The target was a DUF6894 domain-containing protein from an unclassified Sphingomonas, possibly a single domain of it: MTIYFFNIIEGDEYISDLEGIDCSDLAAVQKAAIAGASGLIAEAMKKGEQDYRGRFEVADERGATVLSLAFACPITIKIIPPLAKES

The starting binder was an antibody Fv: VH: EVQLVESGGGLVKPGGSLRLSCAASGFRLFLIAMNWVRQAPGKGLEWVGRIRNFMNGSPTDYAAPVKGRFTISRDDSKNTLYLQMNSLKSEDTAVYYCTTMPSPIREDPLAGYWGQGTLVTVSS VL: QSVLTQPPSVSGAPGQRVTISCTGSSSNIGAGNFVYWYQQLPGTAPKLIIYGNNNRPSGVPDRFSASKSGPSASLAITGLQAEDEADYYCQSFDSSSNYGQVFGTGTKVTVL

Co-folded model of the target and the binder:
Amino acid sequence: MTIYFFNIIEGDEYISDLEGIDCSDLAAVQKAAIAGASGLIAEAMKKGEQDYRGRFEVADERGATVLSLAFACPITIKIIPPLAKES
Amino acid sequence: EVQLVESGGGLVKPGGSLRLSCAASGFRLFLIAMNWVRQAPGKGLEWVGRIRNFMNGSPTDYAAPVKGRFTISRDDSKNTLYLQMNSLKSEDTAVYYCTTMPSPIREDPLAGYWGQGTLVTVSS
Amino acid sequence: QSVLTQPPSVSGAPGQRVTISCTGSSSNIGAGNFVYWYQQLPGTAPKLIIYGNNNRPSGVPDRFSASKSGPSASLAITGLQAEDEADYYCQSFDSSSNYGQVFGTGTKVTVL
Repeated sequence: MTIYFFNIIEGDEYISDLEGIDCSDLAAVQKAAIAGASGLIAEAMKKGEQDYRGRFEVADERGATVLSLAFACPITIKIIPPLAKES
Repeated sequence: EVQLVESGGGLVKPGGSLRLSCAASGFRLFLIAMNWVRQAPGKGLEWVGRIRNFMNGSPTDYAAPVKGRFTISRDDSKNTLYLQMNSLKSEDTAVYYCTTMPSPIREDPLAGYWGQGTLVTVSS
Repeated sequence: QSVLTQPPSVSGAPGQRVTISCTGSSSNIGAGNFVYWYQQLPGTAPKLIIYGNNNRPSGVPDRFSASKSGPSASLAITGLQAEDEADYYCQSFDSSSNYGQVFGTGTKVTVL
């Protein structure tokens, strides 16, 4: 188990993961990053956002990036007007 | 601008319950570990507990005096942190602050922001 | 629950240097955990003034400095000013309790 830091770039903001996550290998790191991206997208949908994009820059204990994972989800929700009245 | 605003404090009888809220603005709560810290009138600061970010599964840890009675939760879509306090005792009387969590091992400029506090009074 | 021991008060005249000790143990500061320092002006919330043992956030004057040695830490205020009159708390983490936070007992700084 090694600790990895799942830092996120969101637009112009860089947000550091101060806690880190113990992972057994880089496959586990990738799985955690995908799960995190899915959660972020779900929260954006709940807030009614039209588009959510970000990128994980996962670092090891020495600060070296071991995984860079971009994610993007355009979110389109349209209210379809009822069909026109029949004449 | 980073802001943390606590609410929900008030007077409650021993054995009662109270739920505090902490509204965050100027940053995404989702990515940040958060603390509750309290200060009894005229006394020092005392850690209550923390909740880690979503990447860690939002696990919680509590100080011994409150473990089993207090529950920290978060609603990241509302950018809000909560403290549910049950089985309140007179020694729980304090101003309660929500804070961004400092790291034991990493430096971060978002650590160490504090709200202005909300007073909880537990009295017969 | 462990605590970090600080003197109850220290005082100095304007322009002088004061120091505040913070004594921990092998399970907290002595385990190598970071030390943080907070300033609490009367009637206000605490404010971070030192993070990661000896770093100052933006906007904190360089007359505030800190160091750590073994199980102990120290905050120094040089060029003491009237606005420095406040309560000061150190804070670290207890490795034996899954890095639960521990605060110092607090030190009142009085400017004479």

Numbering runs sequentially along each chain and follows no antibody scheme. Binder residues are marked VH or VL, and all others belong to the target.

The site combined an acidic loop, S16 to G20, with neighboring strands and a helix bearing G36, G39, L40 and E43. In the starting model, CDR-H2 met the loop: VH R52 formed a salt bridge with E19, while VH N53 and VH N56 supplied hydrogen bonds. Beside them, VH M55 lay among F6, I21, G36 and F56. CDR-H1 reached both helix and strands, and CDR-H3 rested against F5 and L18.

All structures and binding outcomes here were computational estimates, and none was measured. Each design was compared with the parent sequence, meaning the best one found up to that point.

For VH R52H/N53K, the computed result was essentially unaltered binding. Histidine exchanged the salt bridge to E19 for a hydrogen bond, while the new lysine formed salt bridges with D17 and E19, where asparagine had offered only hydrogen bonds. Moving the positive charge one position along may have balanced loss against gain. The parent sequence was kept.

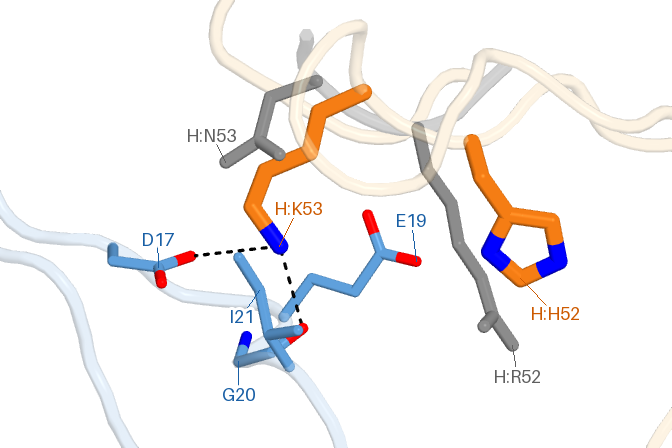
VH R52H/N53K beside target D17, E19, G20 and I21, with old side chains gray, new ones orange and target residues blue. Dashes in these pictures mark polar contacts in a single prediction; some don't hold up in repeat predictions, and the text doesn't count them.

In silico, VH R52D/R106N lowered affinity sharply. VH R52 had paired with E19, and VH R106 had rested on F5. The variant could not be placed reliably, but removing both positive charges and adding a carboxylate plausibly made it a poor match for the acidic loop.

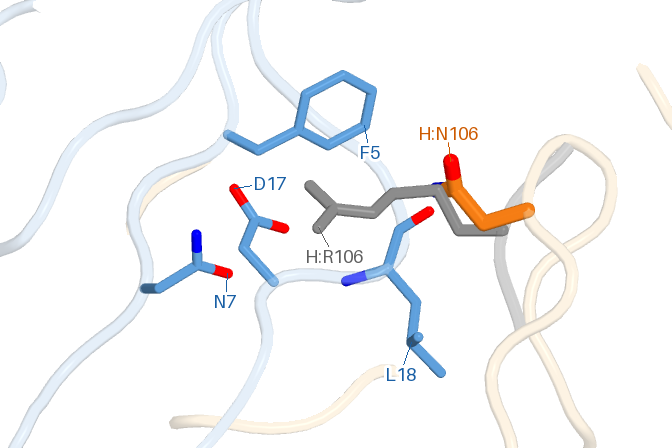
VH R106N, overlaid on the parent's pose, near target F5, N7, D17 and L18.

The VH A33L/R52K replacements reduced predicted affinity. Both original residues had touched E19, and the new contacts were uncertain. Lysine preserved the charge, so crowding by leucine and the loss of arginine's broad, flat tip, which pairs well with a carboxylate, were possible causes.

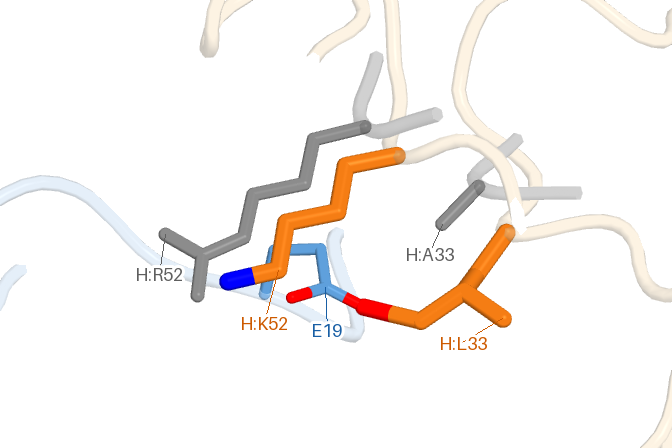
VH A33L/R52K next to target E19.

Relative to the parent sequence, VH R106P/VL A31G made a poorer binder in the model. VH R106 had lain against F5, whereas VL A31 had no lasting target contact. No dependable pose emerged, though proline could have both shortened the reach of CDR-H3 and constrained its backbone.

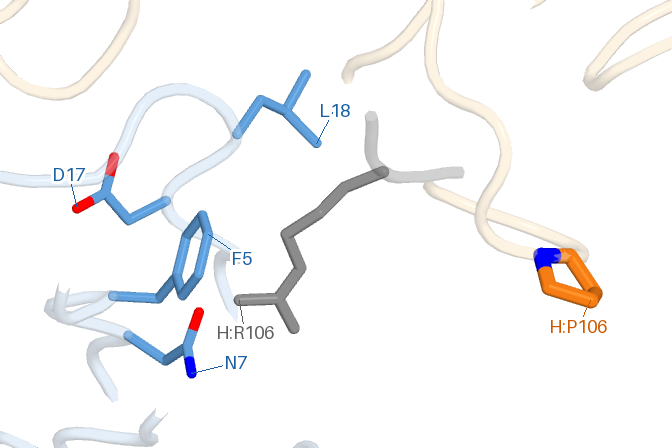
VH R106P, superimposed on the parent's pose, with target F5, N7, D17 and L18.

When VH L31S/N56T was introduced, predicted binding held about steady. Serine gave up leucine's packing against I8 and I15, only grazing the surface, and threonine leaned on E19 without asparagine's hydrogen bonds. Gains elsewhere, such as a salt bridge from VH R28 to E13, may have offset the losses. Neither replacement was carried forward.

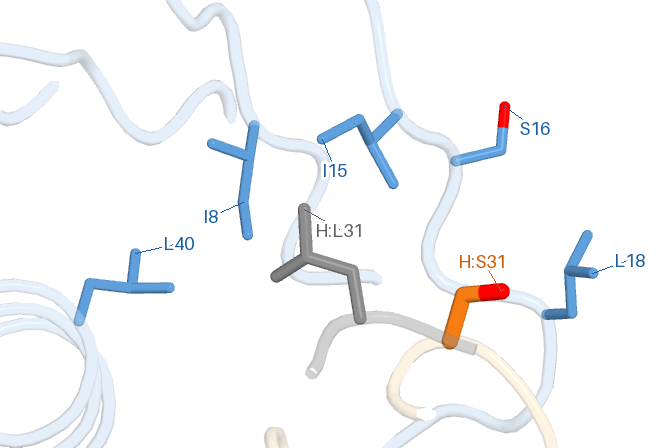
VH L31S among target I8, I15, S16, L18 and L40.

The calculation for VH A33L/R106Q gave weaker binding. The new arrangement was unresolved. Leucine again added bulk where alanine had fitted against E19, while glutamine shortened and neutralized the side chain beside F5, and either could have been responsible.

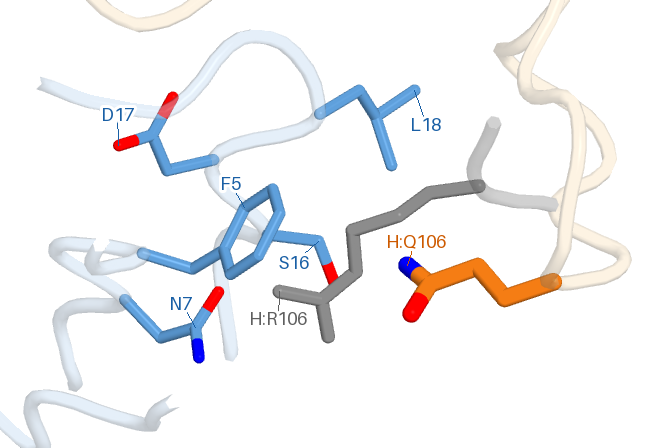
VH R106Q with target F5, N7, S16, D17 and L18.

VH R28Y/D108L was predicted to lower affinity. VH R28 had formed a salt bridge with E10, although it also sat near the like-charged K47, and VH D108 had touched L18. The variant's contacts were unclear, but neutral tyrosine could not have preserved that ion pair.

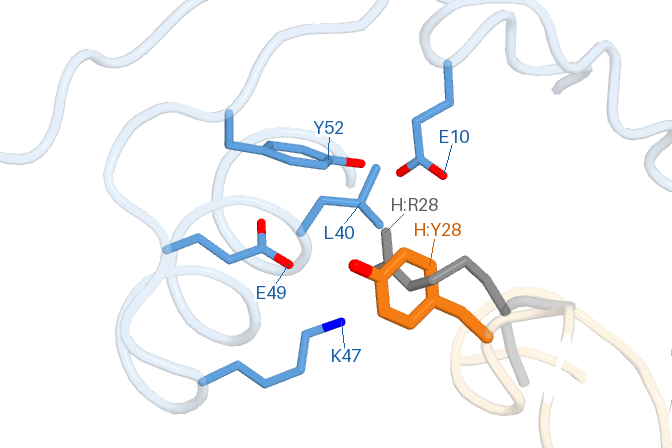
VH R28Y, laid onto the parent's pose, near target E10, L40, K47, E49 and Y52.

The VH M55V/D108N replacements reduced modelled affinity. The long, flexible methionine had reached F6, I21, G36 and F56, a largely hydrophobic patch that a short, branched valine might fill poorly. This remained an inference, since the pose was uncertain and the aspartate beside L18 had changed too.

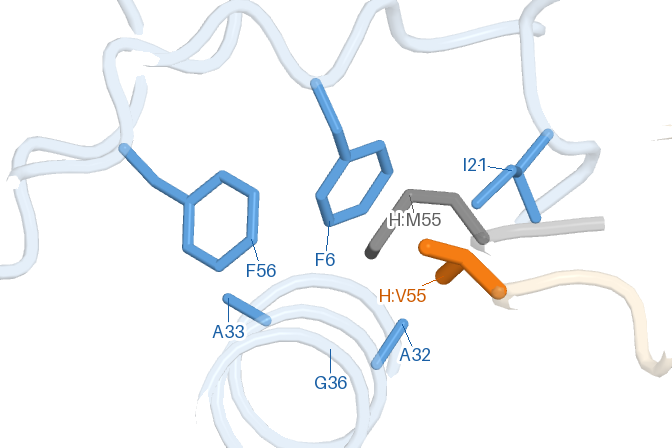
VH M55V facing target F6, I21, G36 and F56.

Compared with the parent sequence, VH F30I/L31I was a roughly equivalent binder by prediction. VH I30 met L40 and E43 where phenylalanine had met G39 and L40, and VH I31 kept leucine's contacts with I8 and I15. These surfaces apparently accepted more than one hydrophobic shape. The parent sequence stayed as it was.

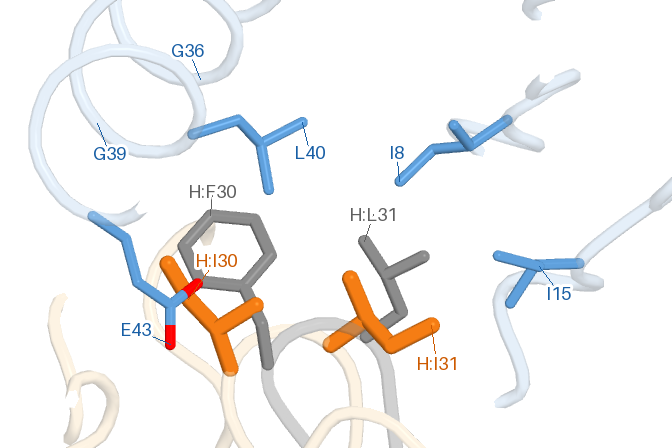
VH F30I/L31I against target I8, I15, G39, L40 and E43.

With VH R28F/A33D, modelled binding became much looser. No trustworthy pose was available, but the design removed the positive partner of E10 and put a negative charge where alanine had touched E19. Lost attraction and added repulsion could have compounded each other.

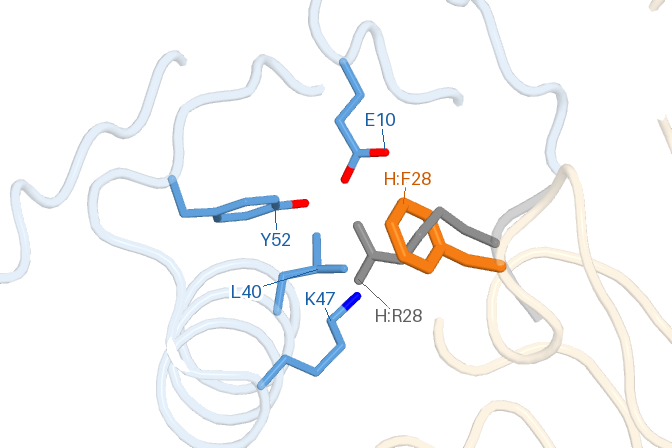
VH R28F, overlaid on the parent's pose, near target E10, L40, K47 and Y52.

Computed binding for VH A33Y/F54L was weaker. Tyrosine may have been too large for the space alanine had occupied beside E19, and leucine lacked the flat ring that had covered the helix at G39. The model was too uncertain to distinguish these explanations.

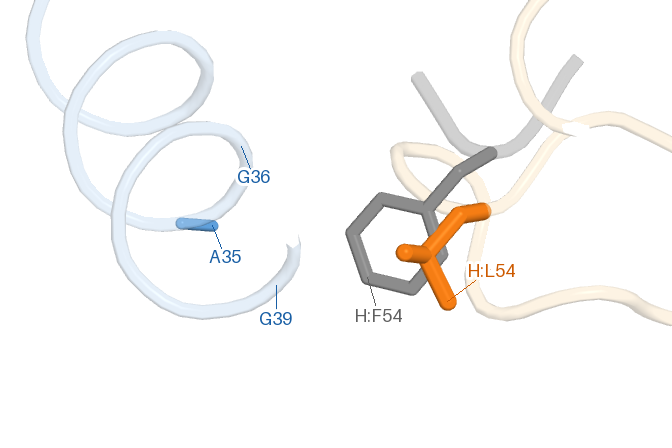
VH F54L over target A35, G36 and G39.

In silico, VH N53R/D108G lowered affinity. The asparagine had hydrogen-bonded to D17 and E19, and the aspartate had rested on L18. Their successors could not be located reliably. Lysine had been tolerated at VH position 53, albeit alongside VH R52H, so arginine's shape or a more flexible CDR-H3 seemed a likelier cause than charge alone.

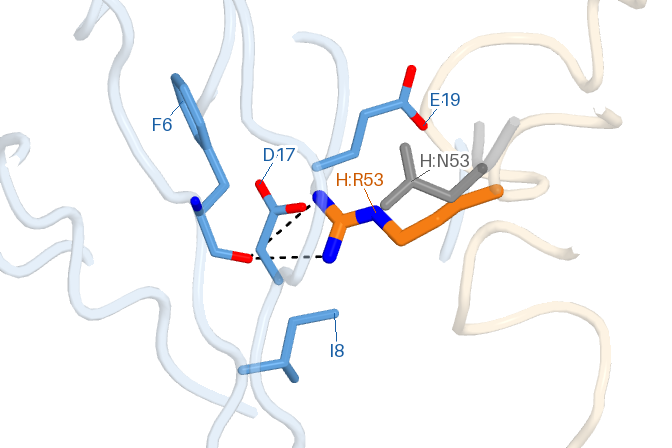
VH N53R near target F6, I8, D17 and E19.

The VH R28A/R106I replacements diminished predicted affinity. One arginine had paired with E10 and the other had lain along F5. The resulting geometry was unclear, but shorter, uncharged side chains may have suited this acidic site less well.

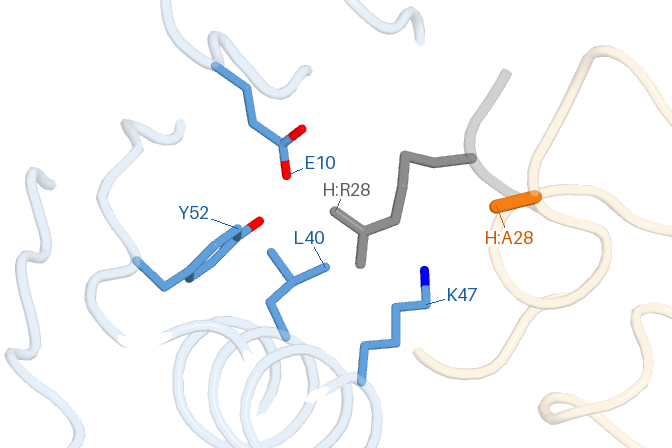
VH R28A with target E10, L40, K47 and Y52.

Against the parent sequence, VH L31R/A111P was modelled as a poorer binder. Leucine had nestled against I8 and I15, while alanine had only brushed L18. Without a settled pose, a charge on that hydrophobic surface and a proline distorting CDR-H3 were both possible causes.

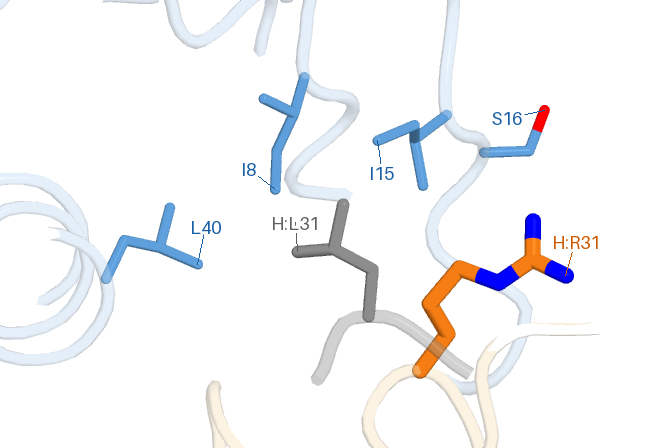
VH L31R beside target I8, I15, S16 and L40.

When VH I32Y/R52T was introduced, predicted binding became much tighter. Isoleucine had made no lasting target contact, but the larger tyrosine reached L18. VH R106 also settled against L18, and VH F54 gained I8 and L40. Threonine only skimmed E19, so the salt bridge disappeared, as did the hydrogen bonds of VH N56 and the contact of VH L31 with I8. The added hydrophobic packing apparently outweighed these losses, and this design became the parent sequence.

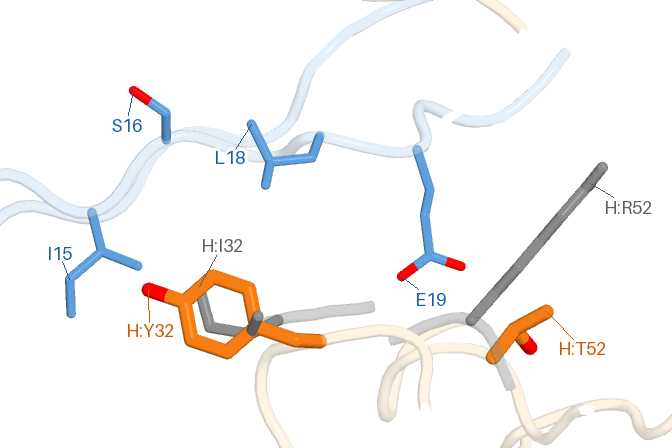
VH I32Y/R52T with target I15, S16, L18 and E19.

For VH T52R/A111S, the computed result was tighter binding. The restored arginine regained its salt bridge with E19, and VH N56 again hydrogen-bonded to the backbone of G20. Neither residue at VH position 111 made steady target contact, so the ion pair was the simpler explanation, although serine could have acted indirectly. This became the parent sequence, with VH Y32 retained.

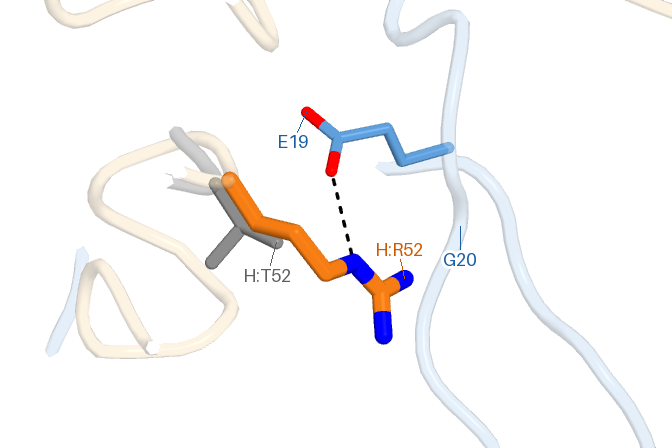
VH T52R next to target E19 and G20.

VH Y32D/R52L was predicted to lower affinity greatly. It removed both the ring against L18 and the charge paired with E19. The new contacts could not be established, but aspartate beside the nonpolar L18 and leucine beside the charged E19 were probably both chemical mismatches.

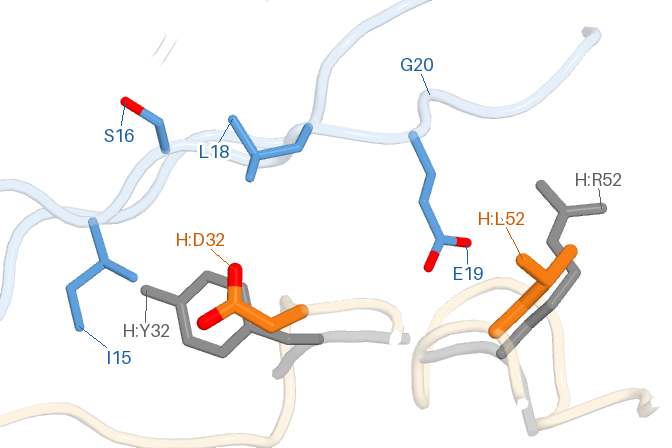
VH Y32D/R52L near target I15, S16, L18, E19 and G20.

The VH Y32I/R106P replacements strongly reduced predicted affinity. Isoleucine merely grazed I15 and E19, giving up tyrosine's hold on L18. Proline kept none of arginine's contacts with F5, L18 or the backbone of D17. VH I105 and VH D108 also lost their packing, suggesting that CDR-H3 had loosened from the target.

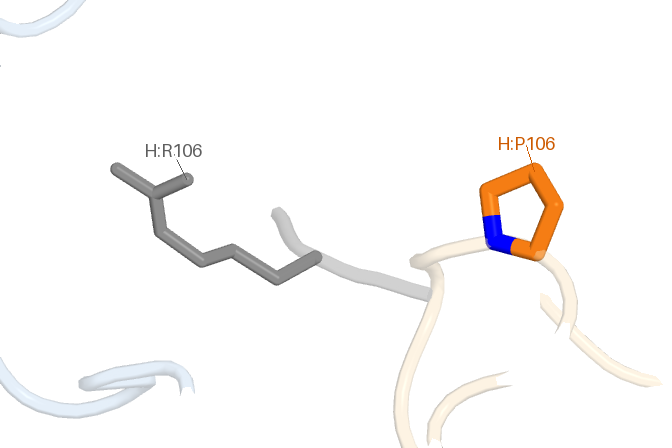
VH R106P, with the parent laid onto the new pose and no target residue close enough to draw.

The best design overall carried VH I32Y/A111S, with VL unchanged: VH: EVQLVESGGGLVKPGGSLRLSCAASGFRLFLYAMNWVRQAPGKGLEWVGRIRNFMNGSPTDYAAPVKGRFTISRDDSKNTLYLQMNSLKSEDTAVYYCTTMPSPIREDPLSGYWGQGTLVTVSS VL: QSVLTQPPSVSGAPGQRVTISCTGSSSNIGAGNFVYWYQQLPGTAPKLIIYGNNNRPSGVPDRFSASKSGPSASLAITGLQAEDEADYYCQSFDSSSNYGQVFGTGTKVTVL

It was predicted to bind far better than the starting Fv, and its interface was modelled with moderate confidence.

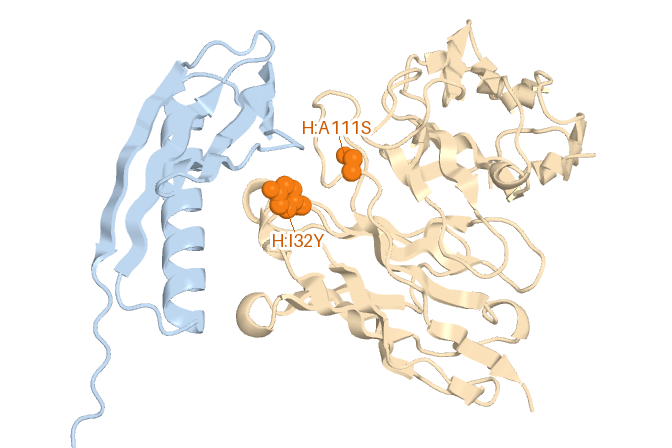
The whole final complex, with the target pale blue, the binder pale orange and VH I32Y/A111S as orange spheres.

Because replacements always came in pairs, preferences at single positions remained inferences. The predictions favored a binder that met both the nonpolar and the acidic parts of the target loop: an aromatic VH Y32 against L18, supported by VH R106 and VH D108, and polar partners for D17 and E19. Those partners were VH N53 and a positive VH R52, whose salt bridge appeared helpful but dispensable. Around this center, the favored design kept hydrophobic VH F54 and VH M55 against the helix and strands, VH I105 on F5, and VH R28 paired with E10. VH positions 30, 31 and 56 tolerated some variation. The predictions disfavored designs with bulky or acidic residues in place of VH A33, new aspartates facing the loop, new prolines in CDR-H3, or the loss of VH R28, VH R106 or VH D108.